Notes on a nanobody against a DNA binding protein

The most distinctive feature of this site is a tryptophan, exposed on a loop of a DNA binding protein beside a groove lined by helices. The binder is a nanobody. The binding changes described here came from a model that scored predicted interfaces; neither structures nor outcomes were measured.

Target sequence: MLEEKEYKAFMALAKSIRAGQDIRKEYGNDYRIENMVVFAGALHTAYIELYNNWPSVKEVYASLYKLQRHGLVNVNKRGRYRSASFGLSQKGIEYIKSLKGAK
Starting binder: QVQLVESGGGLVQAGDSLRLACAASGITLSDYLVGWFRQAPGKEREYIARINPGDGKTYYADSVKGRYTISRDNAKNTAYLQMNSLKPEDTANYYCAAGRAYRGYSSPYYEEYWGQGTQVTVSS

Folding the sequences together gives this model.
Amino acid sequence: MLEEKEYKAFMALAKSIRAGQDIRKEYGNDYRIENMVVFAGALHTAYIELYNNWPSVKEVYASLYKLQRHGLVNVNKRGRYRSASFGLSQKGIEYIKSLKGAK
Amino acid sequence: QVQLVESGGGLVQAGDSLRLACAASGITLSDYLVGWFRQAPGKEREYIARINPGDGKTYYADSVKGRYTISRDNAKNTAYLQMNSLKPEDTANYYCAAGRAYRGYSSPYYEEYWGQGTQVTVSS
């Protein structure tokens, strides 16, 4: 269902969200995964390290919006920043669980 | 003011070696992912090498693996690309880039800087 590019972007997003969650927990903030968001820059860095590929940031955005159309990713456009932030939808969280073969 | 300045390009013969440099100012290059890219006329830009911040772990594209070596001199704040056994198909503009996301999810800022490029031409 997902093309390889979108799968890689999704996994980079999940990794970035978990890293952000871990950082917040170290400072006493235990955020639930469905409430976490990241900006595309953090995901871009995770993508480069995870897959040894260096896509443009525009390509990363394109994949994220395709993931939104598949219902796997939520997009937030809030505040004065030009950049959108991205989170996992409930369907996206369930998709991660299915990949782990966790039952 | 952040600046990446490539140098070391030129005209060489097939089989020659050439060393490119990417001198950075305004940032500490060892804190960044540093990558080398090349673009031949009429072709898409190709990602060819990377050195990670800190430990300096490297990556190379198959097209250059075994012939090219990326390195970093932290004292000179400079990254290098050693290119050996050059072929005419290595002819391209070579660019360095440095990238870093700010830590955590709460900042929209992403740093990505590019040099202007340096031309490498390999004649047969």

Residues were numbered sequentially along each chain. The tryptophan is the target's W54. In the starting design, the binder's L33, F37, Y47 and R50 all lay against it. R50 also hydrogen-bonded to N52 and to the backbone of I48 on the target. The binder's third loop (CDR3) covered the rest: A101 and Y110 met the target's G41, Y105 met G20 and V38, and P108 met F39 and Y81. This design was the first running best.

1. The first variant carried one edit, Y to K at position 110, late in CDR3. The edit may render the binder far less potent at binding the target than the running best, so it was set aside. In the running best, Y110 lay against the target's G41, H44 and V57 and hydrogen-bonded to H44. With lysine, the model settled on no reliable pose. A likely reason is that a flexible charged chain is a poor substitute for an aromatic ring in a partly greasy pocket.

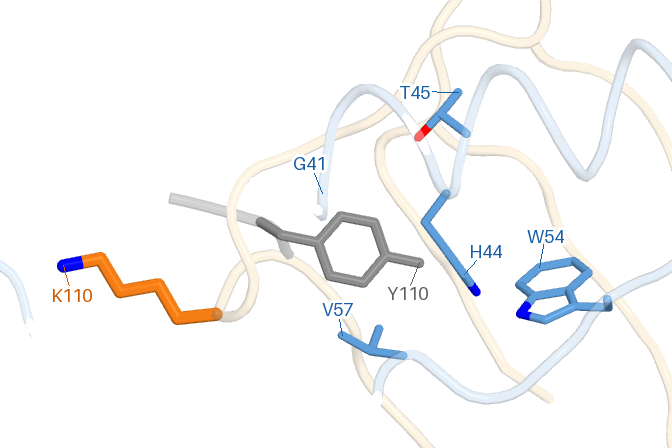
Close-up of Y to K at position 110, with the old side chain gray, the new one orange and target residues including G41, H44 and V57 blue; the variant is laid onto the earlier design's pose. Only one of the repeated predictions is pictured each time, with dashes for its possible hydrogen bonds; only those that persist from model to model count as bonds in the text.

2. The next variant combined L to F at 33, A to L at 97 and Y to I at 110. Against the target, these edits were predicted to make for a far worse binder, and the running best stayed. L33, in CDR1, had rested on the target's I48 and W54, A97 had only grazed W54, and Y110 had held G41, H44 and V57. No trustworthy pose emerged, so the blame cannot be divided. Isoleucine does lack both the ring and the hydroxyl of tyrosine, which may have mattered.

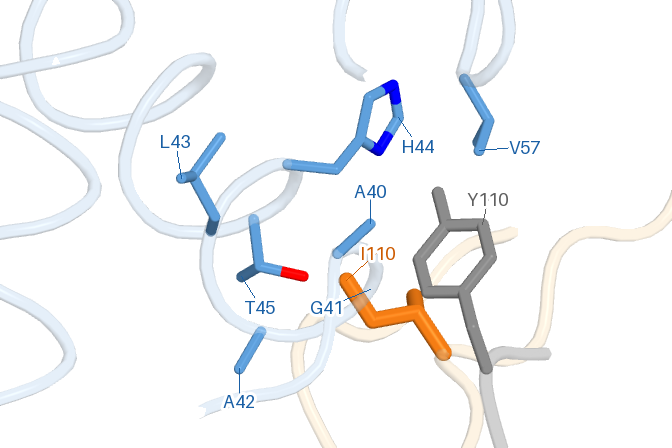
Close-up of Y to I at position 110, laid onto the earlier design's pose, with target residues including G41, H44 and V57.

3. This variant joined G to L at 35, Y to L at 59 and A to F at 97. Picture the target bound by it: the variant was predicted to associate far less readily than the running best, which was kept. G35 and A97 had been small residues just touching the target's W54, while Y59, in CDR2, had lain against N52. The model gave no dependable pose. Added bulk near the tryptophan may have crowded the interface, but the three edits were never separated.

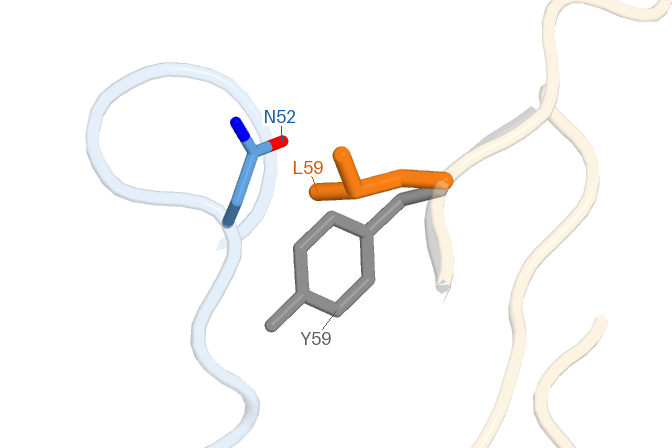
Close-up of Y to L at position 59, laid onto the earlier design's pose, with the target's N52.

4. Here the edits were L to T at 33, Y to M at 59 and P to W at 108. Once this variant was considered, binding to the target was expected to decrease greatly relative to the running best, which remained in place. L33 had covered the target's I48 and W54, Y59 had met N52, and P108 had rested on F39 and Y81. Again the pose was unreliable. Threonine offers less greasy surface than leucine and tryptophan is far bulkier than proline; either change could have contributed.

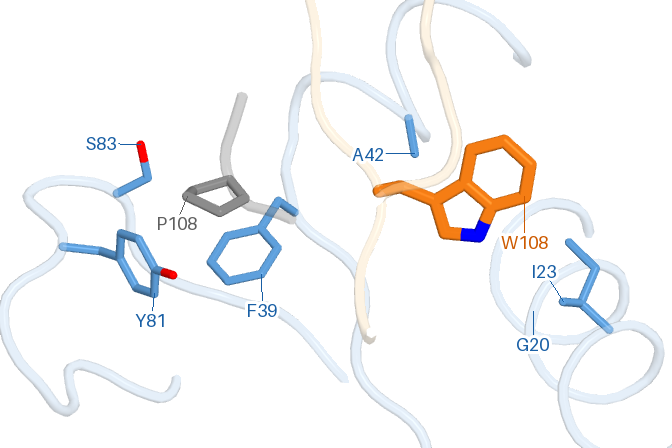
Close-up of P to W at position 108, laid onto the earlier design's pose, with target residues including F39, Y81 and S83.

5. This variant carried Y to F at 59, A to Y at 97 and S to I at 107. Together the edits may render the binder far less potent at binding the target than the running best, and they were dropped. Y59 had lain against the target's N52, A97 had skimmed W54 and S107 had skimmed F39. With no pose to trust, the contacts cannot explain the result. Phenylalanine differs from tyrosine only by a hydroxyl, so the larger changes at 97 and 107 are the likelier suspects.

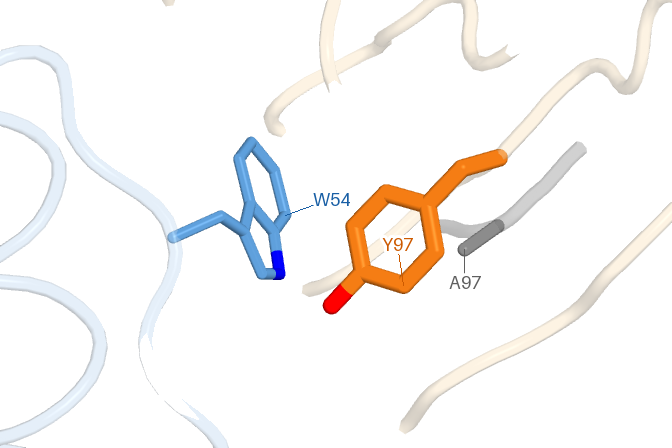
Close-up of A to Y at position 97, with the target's W54.

6. A single edit followed, E to D at position 111, near the end of CDR3. Against the target, it was predicted to make for a better binder, and the variant became the running best. Neither the glutamate nor the aspartate made a lasting contact with the target, so the contacts do not explain the gain. The charge was unchanged and the side chain shorter; an indirect effect on the loop is possible, but unproven.

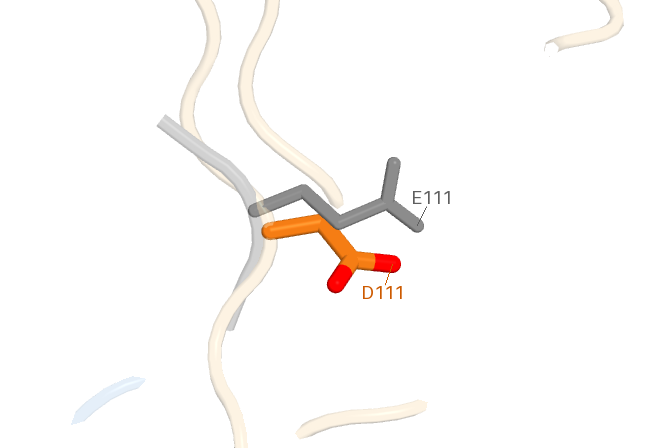
Close-up of E to D at position 111, where no target residue is close enough to be drawn.

7. The edit was G to L at position 99, early in CDR3. Picture the target bound by this variant: it was predicted to associate far more readily than the running best, and it took over that role. G99 had only brushed the target's W54, whereas L99 lay against both W54 and H44. The binder's L33 lost its contact with I48, evidently a tolerable price. The likely reason is that leucine supplied greasy surface where glycine had no side chain.

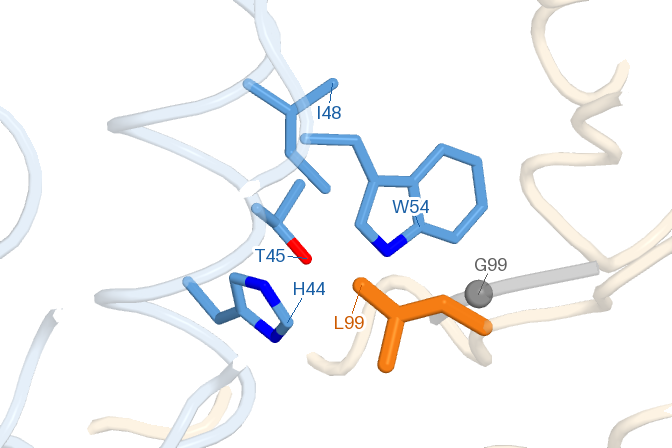
Close-up of G to L at position 99, with target residues including H44, I48 and W54.

8. The edit was Y to K at position 59. Once this variant was considered, binding was expected to stay about level with the running best, which was kept. In that design Y59 just touched the target's N52; the lysine lay more fully against it. The extra contact brought no predicted advantage, perhaps because a flexible chain at a polar spot adds little.

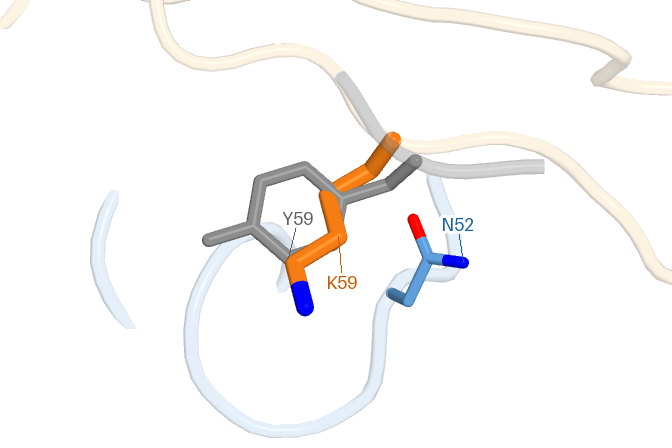
Close-up of Y to K at position 59, with the target's N52.

9. This variant joined V to I at 34, L to K at 99 and P to G at 108. It may render the binder about equally potent at binding the target, so the running best stood. K99 kept the contacts with the target's H44 and W54, reached I48, and hydrogen-bonded to T45 and the backbone of G41. Against that, G108 lost P108's contact with F39, though its backbone still hydrogen-bonded to S83, and L33 left T45. I34 grazed W54 as V34 had. Gains and losses may have cancelled.

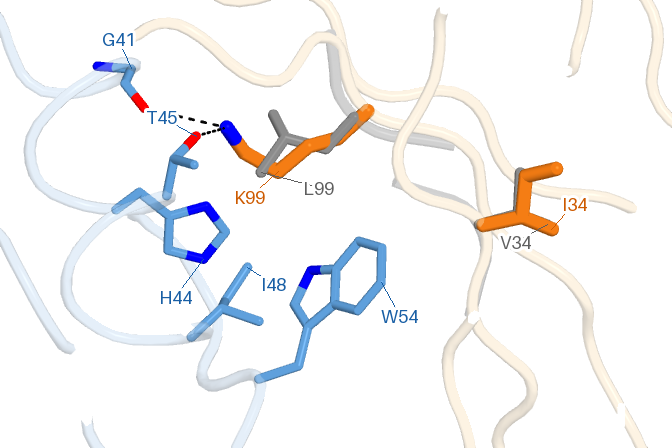
Close-up of L to K at position 99 and V to I at position 34, with target residues including G41, T45 and W54.

10. The edits were G to Q at 104, S to V at 106 and Y to G at 110, all in CDR3. Against the target, they were predicted to make for a worse binder, and the running best was retained. Q104 gained a hydrogen bond to the backbone of the target's V37, and V106 skimmed F39 as S106 had. G110, however, kept none of Y110's contacts with A40, G41, H44 and V57. Losing that aromatic ring is a plausible cause, though the edits came together.

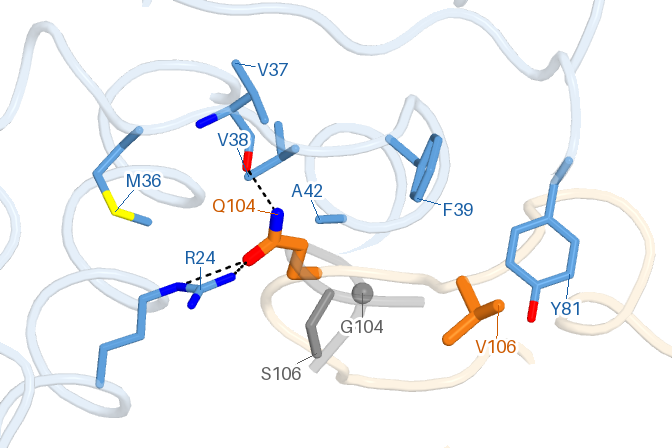
Close-up of G to Q at position 104 and S to V at position 106, with target residues including V37, F39 and A42.

11. Here came L to F at 33, A to K at 97 and P to T at 108. Picture the target bound by this variant: it was predicted to associate about as readily as the running best, which stayed. F33 kept the target's T45 and W54 and added I48 and E49, while K97 lay along W54. T108 still met F39 but lost the backbone hydrogen bond to S83, and the binder's E112 lost its hydrogen bond to W54. Greasy contact gained may have offset polar contact lost.

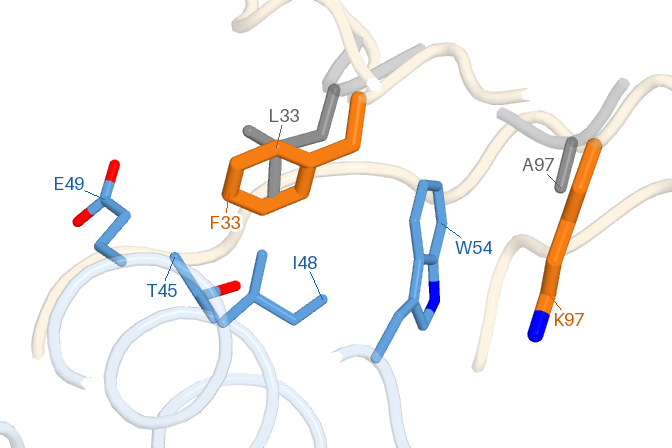
Close-up of L to F at position 33 and A to K at position 97, with the target's T45, I48, E49 and W54.

12. The single edit was Y to H at position 110. Once this variant was considered, binding was expected to stay about level with the running best, which was not replaced. H110 kept every contact of Y110: the target's A40, G41, H44 and V57, with the hydrogen bond to H44. Histidine is also a ring that can hydrogen-bond, which probably explains the match.

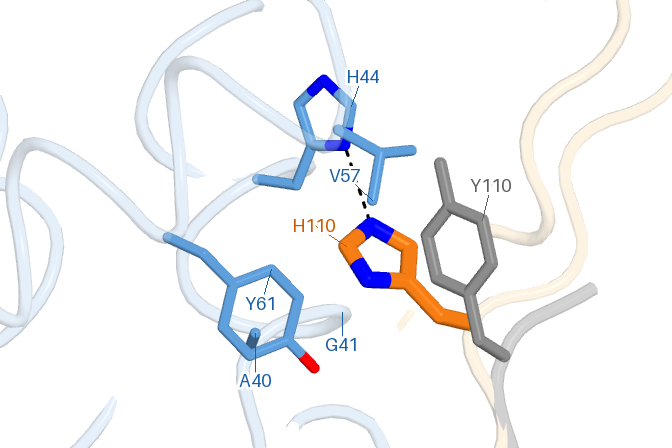
Close-up of Y to H at position 110, with target residues including G41, H44 and V57.

13. The edit was Y to S at position 59. It may render the binder about equally potent at binding the target, and the running best was kept. Tyrosine and serine alike only grazed the target's N52. So little was at stake in this contact that losing the ring probably cost little.

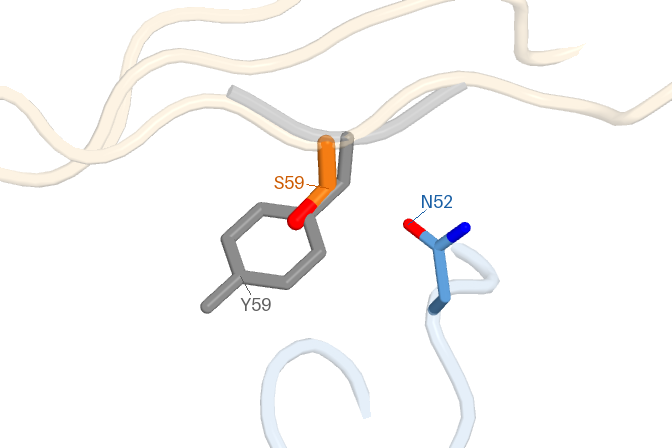
Close-up of Y to S at position 59, with the target's N52.

14. The edit was Y to D at position 59. Against the target, it was predicted to make for a worse binder, and it was not carried forward. The contacts alone would not suggest this: D59 lay more closely on the target's N52, and the binder's L33 regained I48. Since neutral serine and positive lysine were both tolerated here, the negative charge may be the problem.

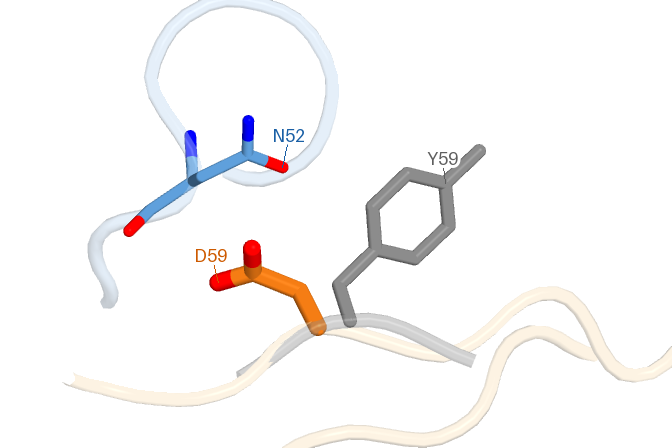
Close-up of Y to D at position 59, with the target's N52.

15. This variant combined V to H at 34, L to Y at 99 and S to I at 107. Picture the target bound by it: the variant was predicted to associate far less readily than the running best, which held its place. Y99 kept the target's H44 and W54 and hydrogen-bonded to H44 and the backbone of G41. Elsewhere, R50 lost its hydrogen bond to the backbone of I48, and Y110 lost its bond to H44. The bulkier side chains may have disturbed these older anchors; which edit was responsible is unknown.

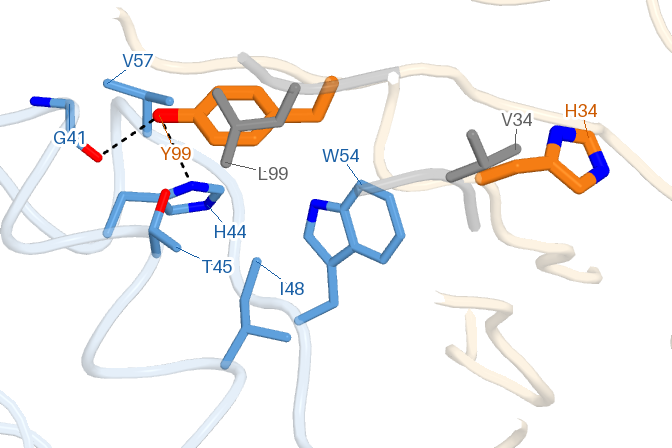
Close-up of L to Y at position 99 and V to H at position 34, with target residues including G41, H44 and W54.

16. The edits were R to Y at 103, S to E at 107 and P to D at 108. Once this variant was considered, binding was expected to increase relative to the running best, and it became the new one. R103 had lain on the target's I23; Y103 instead met T45 and E49, hydrogen-bonding to E49. D108 kept F39, formed a salt bridge with R82 and bonded to the backbones of R82 and S83. E107 still only skimmed F39. Opposite charges at D108 and R82 offer a likely reason, but the edits arrived together.

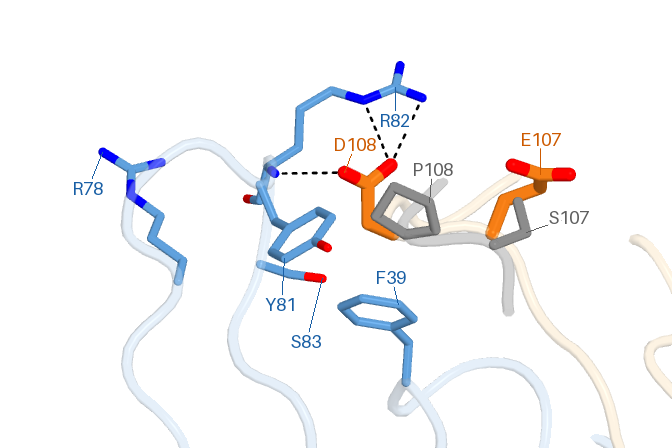
Close-up of P to D at position 108 and S to E at position 107, with target residues including F39, R82 and S83.

17. The edit was Y to R at position 103, restoring the earlier residue alone. It may render the binder less potent at binding the target than the running best, which stayed. R103 gave up T45 and E49 and merely grazed the target's A19, G20 and I23. Nearby, Y102 lost a backbone hydrogen bond to T45, and S106 lost its contact with A42 and its hydrogen bond to the backbone of F39. Arginine could in principle pair with E49, but the model did not place it there; tyrosine's ring probably suited the spot better.

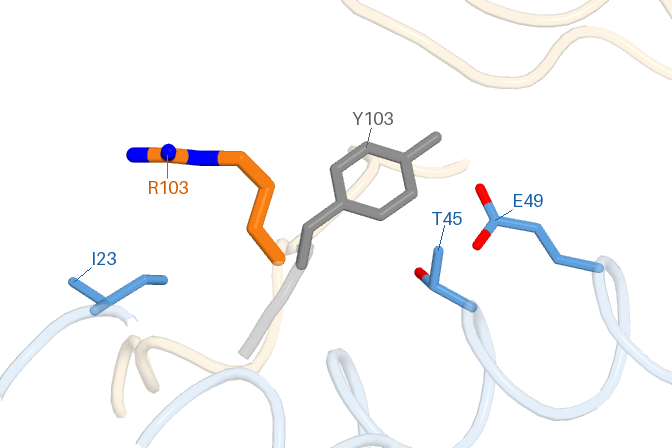
Close-up of Y to R at position 103, with the target's I23, T45 and E49.

18. The edit was R to Q at position 50, in CDR2. Against the target, it was predicted to make for a far worse binder, and the running best was kept. R50 had lain against the target's I48 and W54 and hydrogen-bonded to N52 and the backbone of I48. With glutamine, no pose could be relied on. Glutamine is polar too, but shorter and uncharged, so polarity alone was probably not enough.

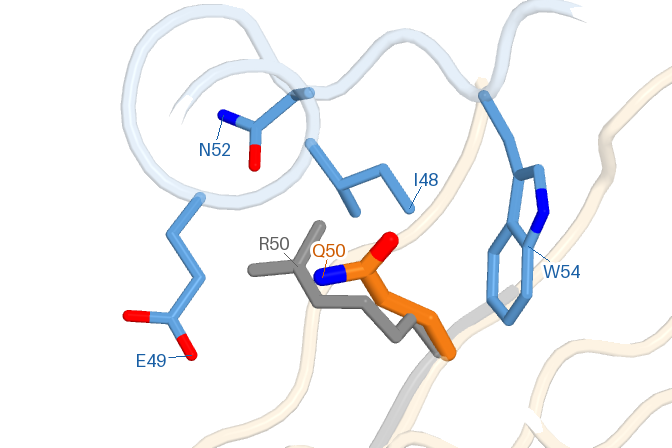
Close-up of R to Q at position 50, laid onto the earlier design's pose, with the target's I48, E49, N52 and W54.

19. The edit was S to A at position 106. Picture the target bound by this variant: it was predicted to associate less readily than the running best, which was left unchanged. S106 had hydrogen-bonded to the backbone of the target's F39 and rested on A42; A106 only grazed F39. D108 also lost a backbone bond to S83, and Y110 lost Y61. Alanine's side chain cannot hydrogen-bond, the simplest likely reason.

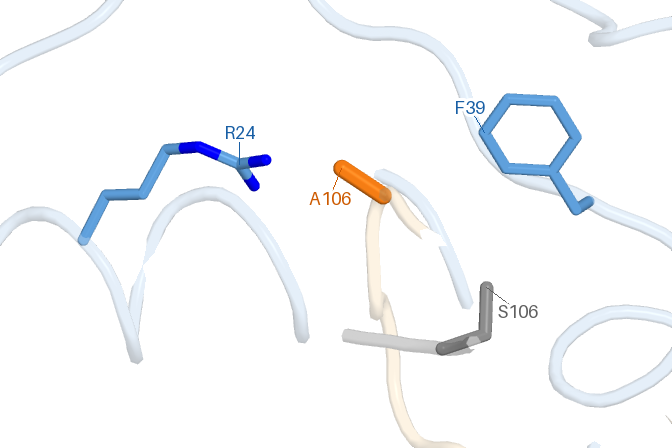
Close-up of S to A at position 106, with the old binder laid onto the new pose and the target's R24 and F39.

The overall best was therefore the variant from paragraph 16, predicted to bind far better than the starting design. It carried G99L, R103Y, S107E, P108D and E111D.

Final binder: QVQLVESGGGLVQAGDSLRLACAASGITLSDYLVGWFRQAPGKEREYIARINPGDGKTYYADSVKGRYTISRDNAKNTAYLQMNSLKPEDTANYYCAALRAYYGYSEDYYDEYWGQGTQVTVSS

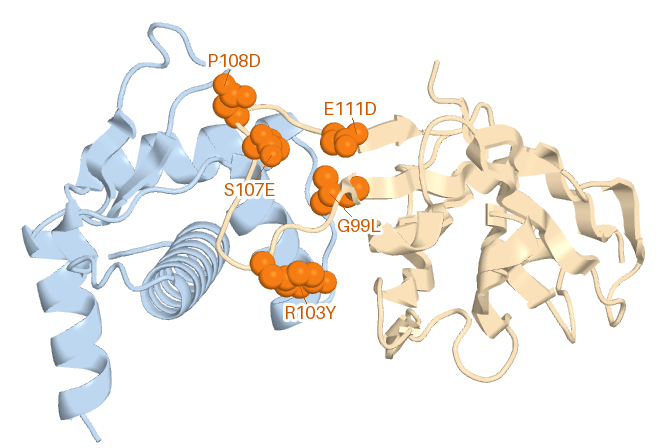
The whole final complex, with the target pale blue, the binder pale orange and the side chains that differ from the start shown as orange spheres.

What does this target want from a binder? Around its W54, the predictions favor a greasy side chain at position 99, where leucine far outdid glycine. Lysine held level there in a combined variant, so a long chain with some greasy length may also serve. Position 50 should stay arginine, the one residue seen to span I48, W54 and N52. L33, F37 and Y47 complete the cover, though 37 and 47 were never varied and 33 changed only in company.

At position 110, facing H44, the predictions favor a ring that can hydrogen-bond: tyrosine or histidine. Lysine alone did far worse, and isoleucine and glycine sat in variants that lost ground. Position 103 favors tyrosine over arginine, near T45 and E49. Position 106 favors serine over alanine, for its bond to the backbone of F39. At 108, aspartate facing R82 looks promising, but it was never tested apart from its companions. Aspartate at 111 helped for reasons the contacts do not show.

Position 59 tolerates lysine or serine, but aspartate is best avoided. Greater caution is due with bulk at 35 and 97 and with isoleucine at 107, which appeared only in combinations that fared far worse; lysine at 97 was the exception, in a variant that held level. The broader lesson is that the predictions reward filling an empty spot beside the tryptophan and matching charge at the edge, while the anchors at 50 and 110 are preserved.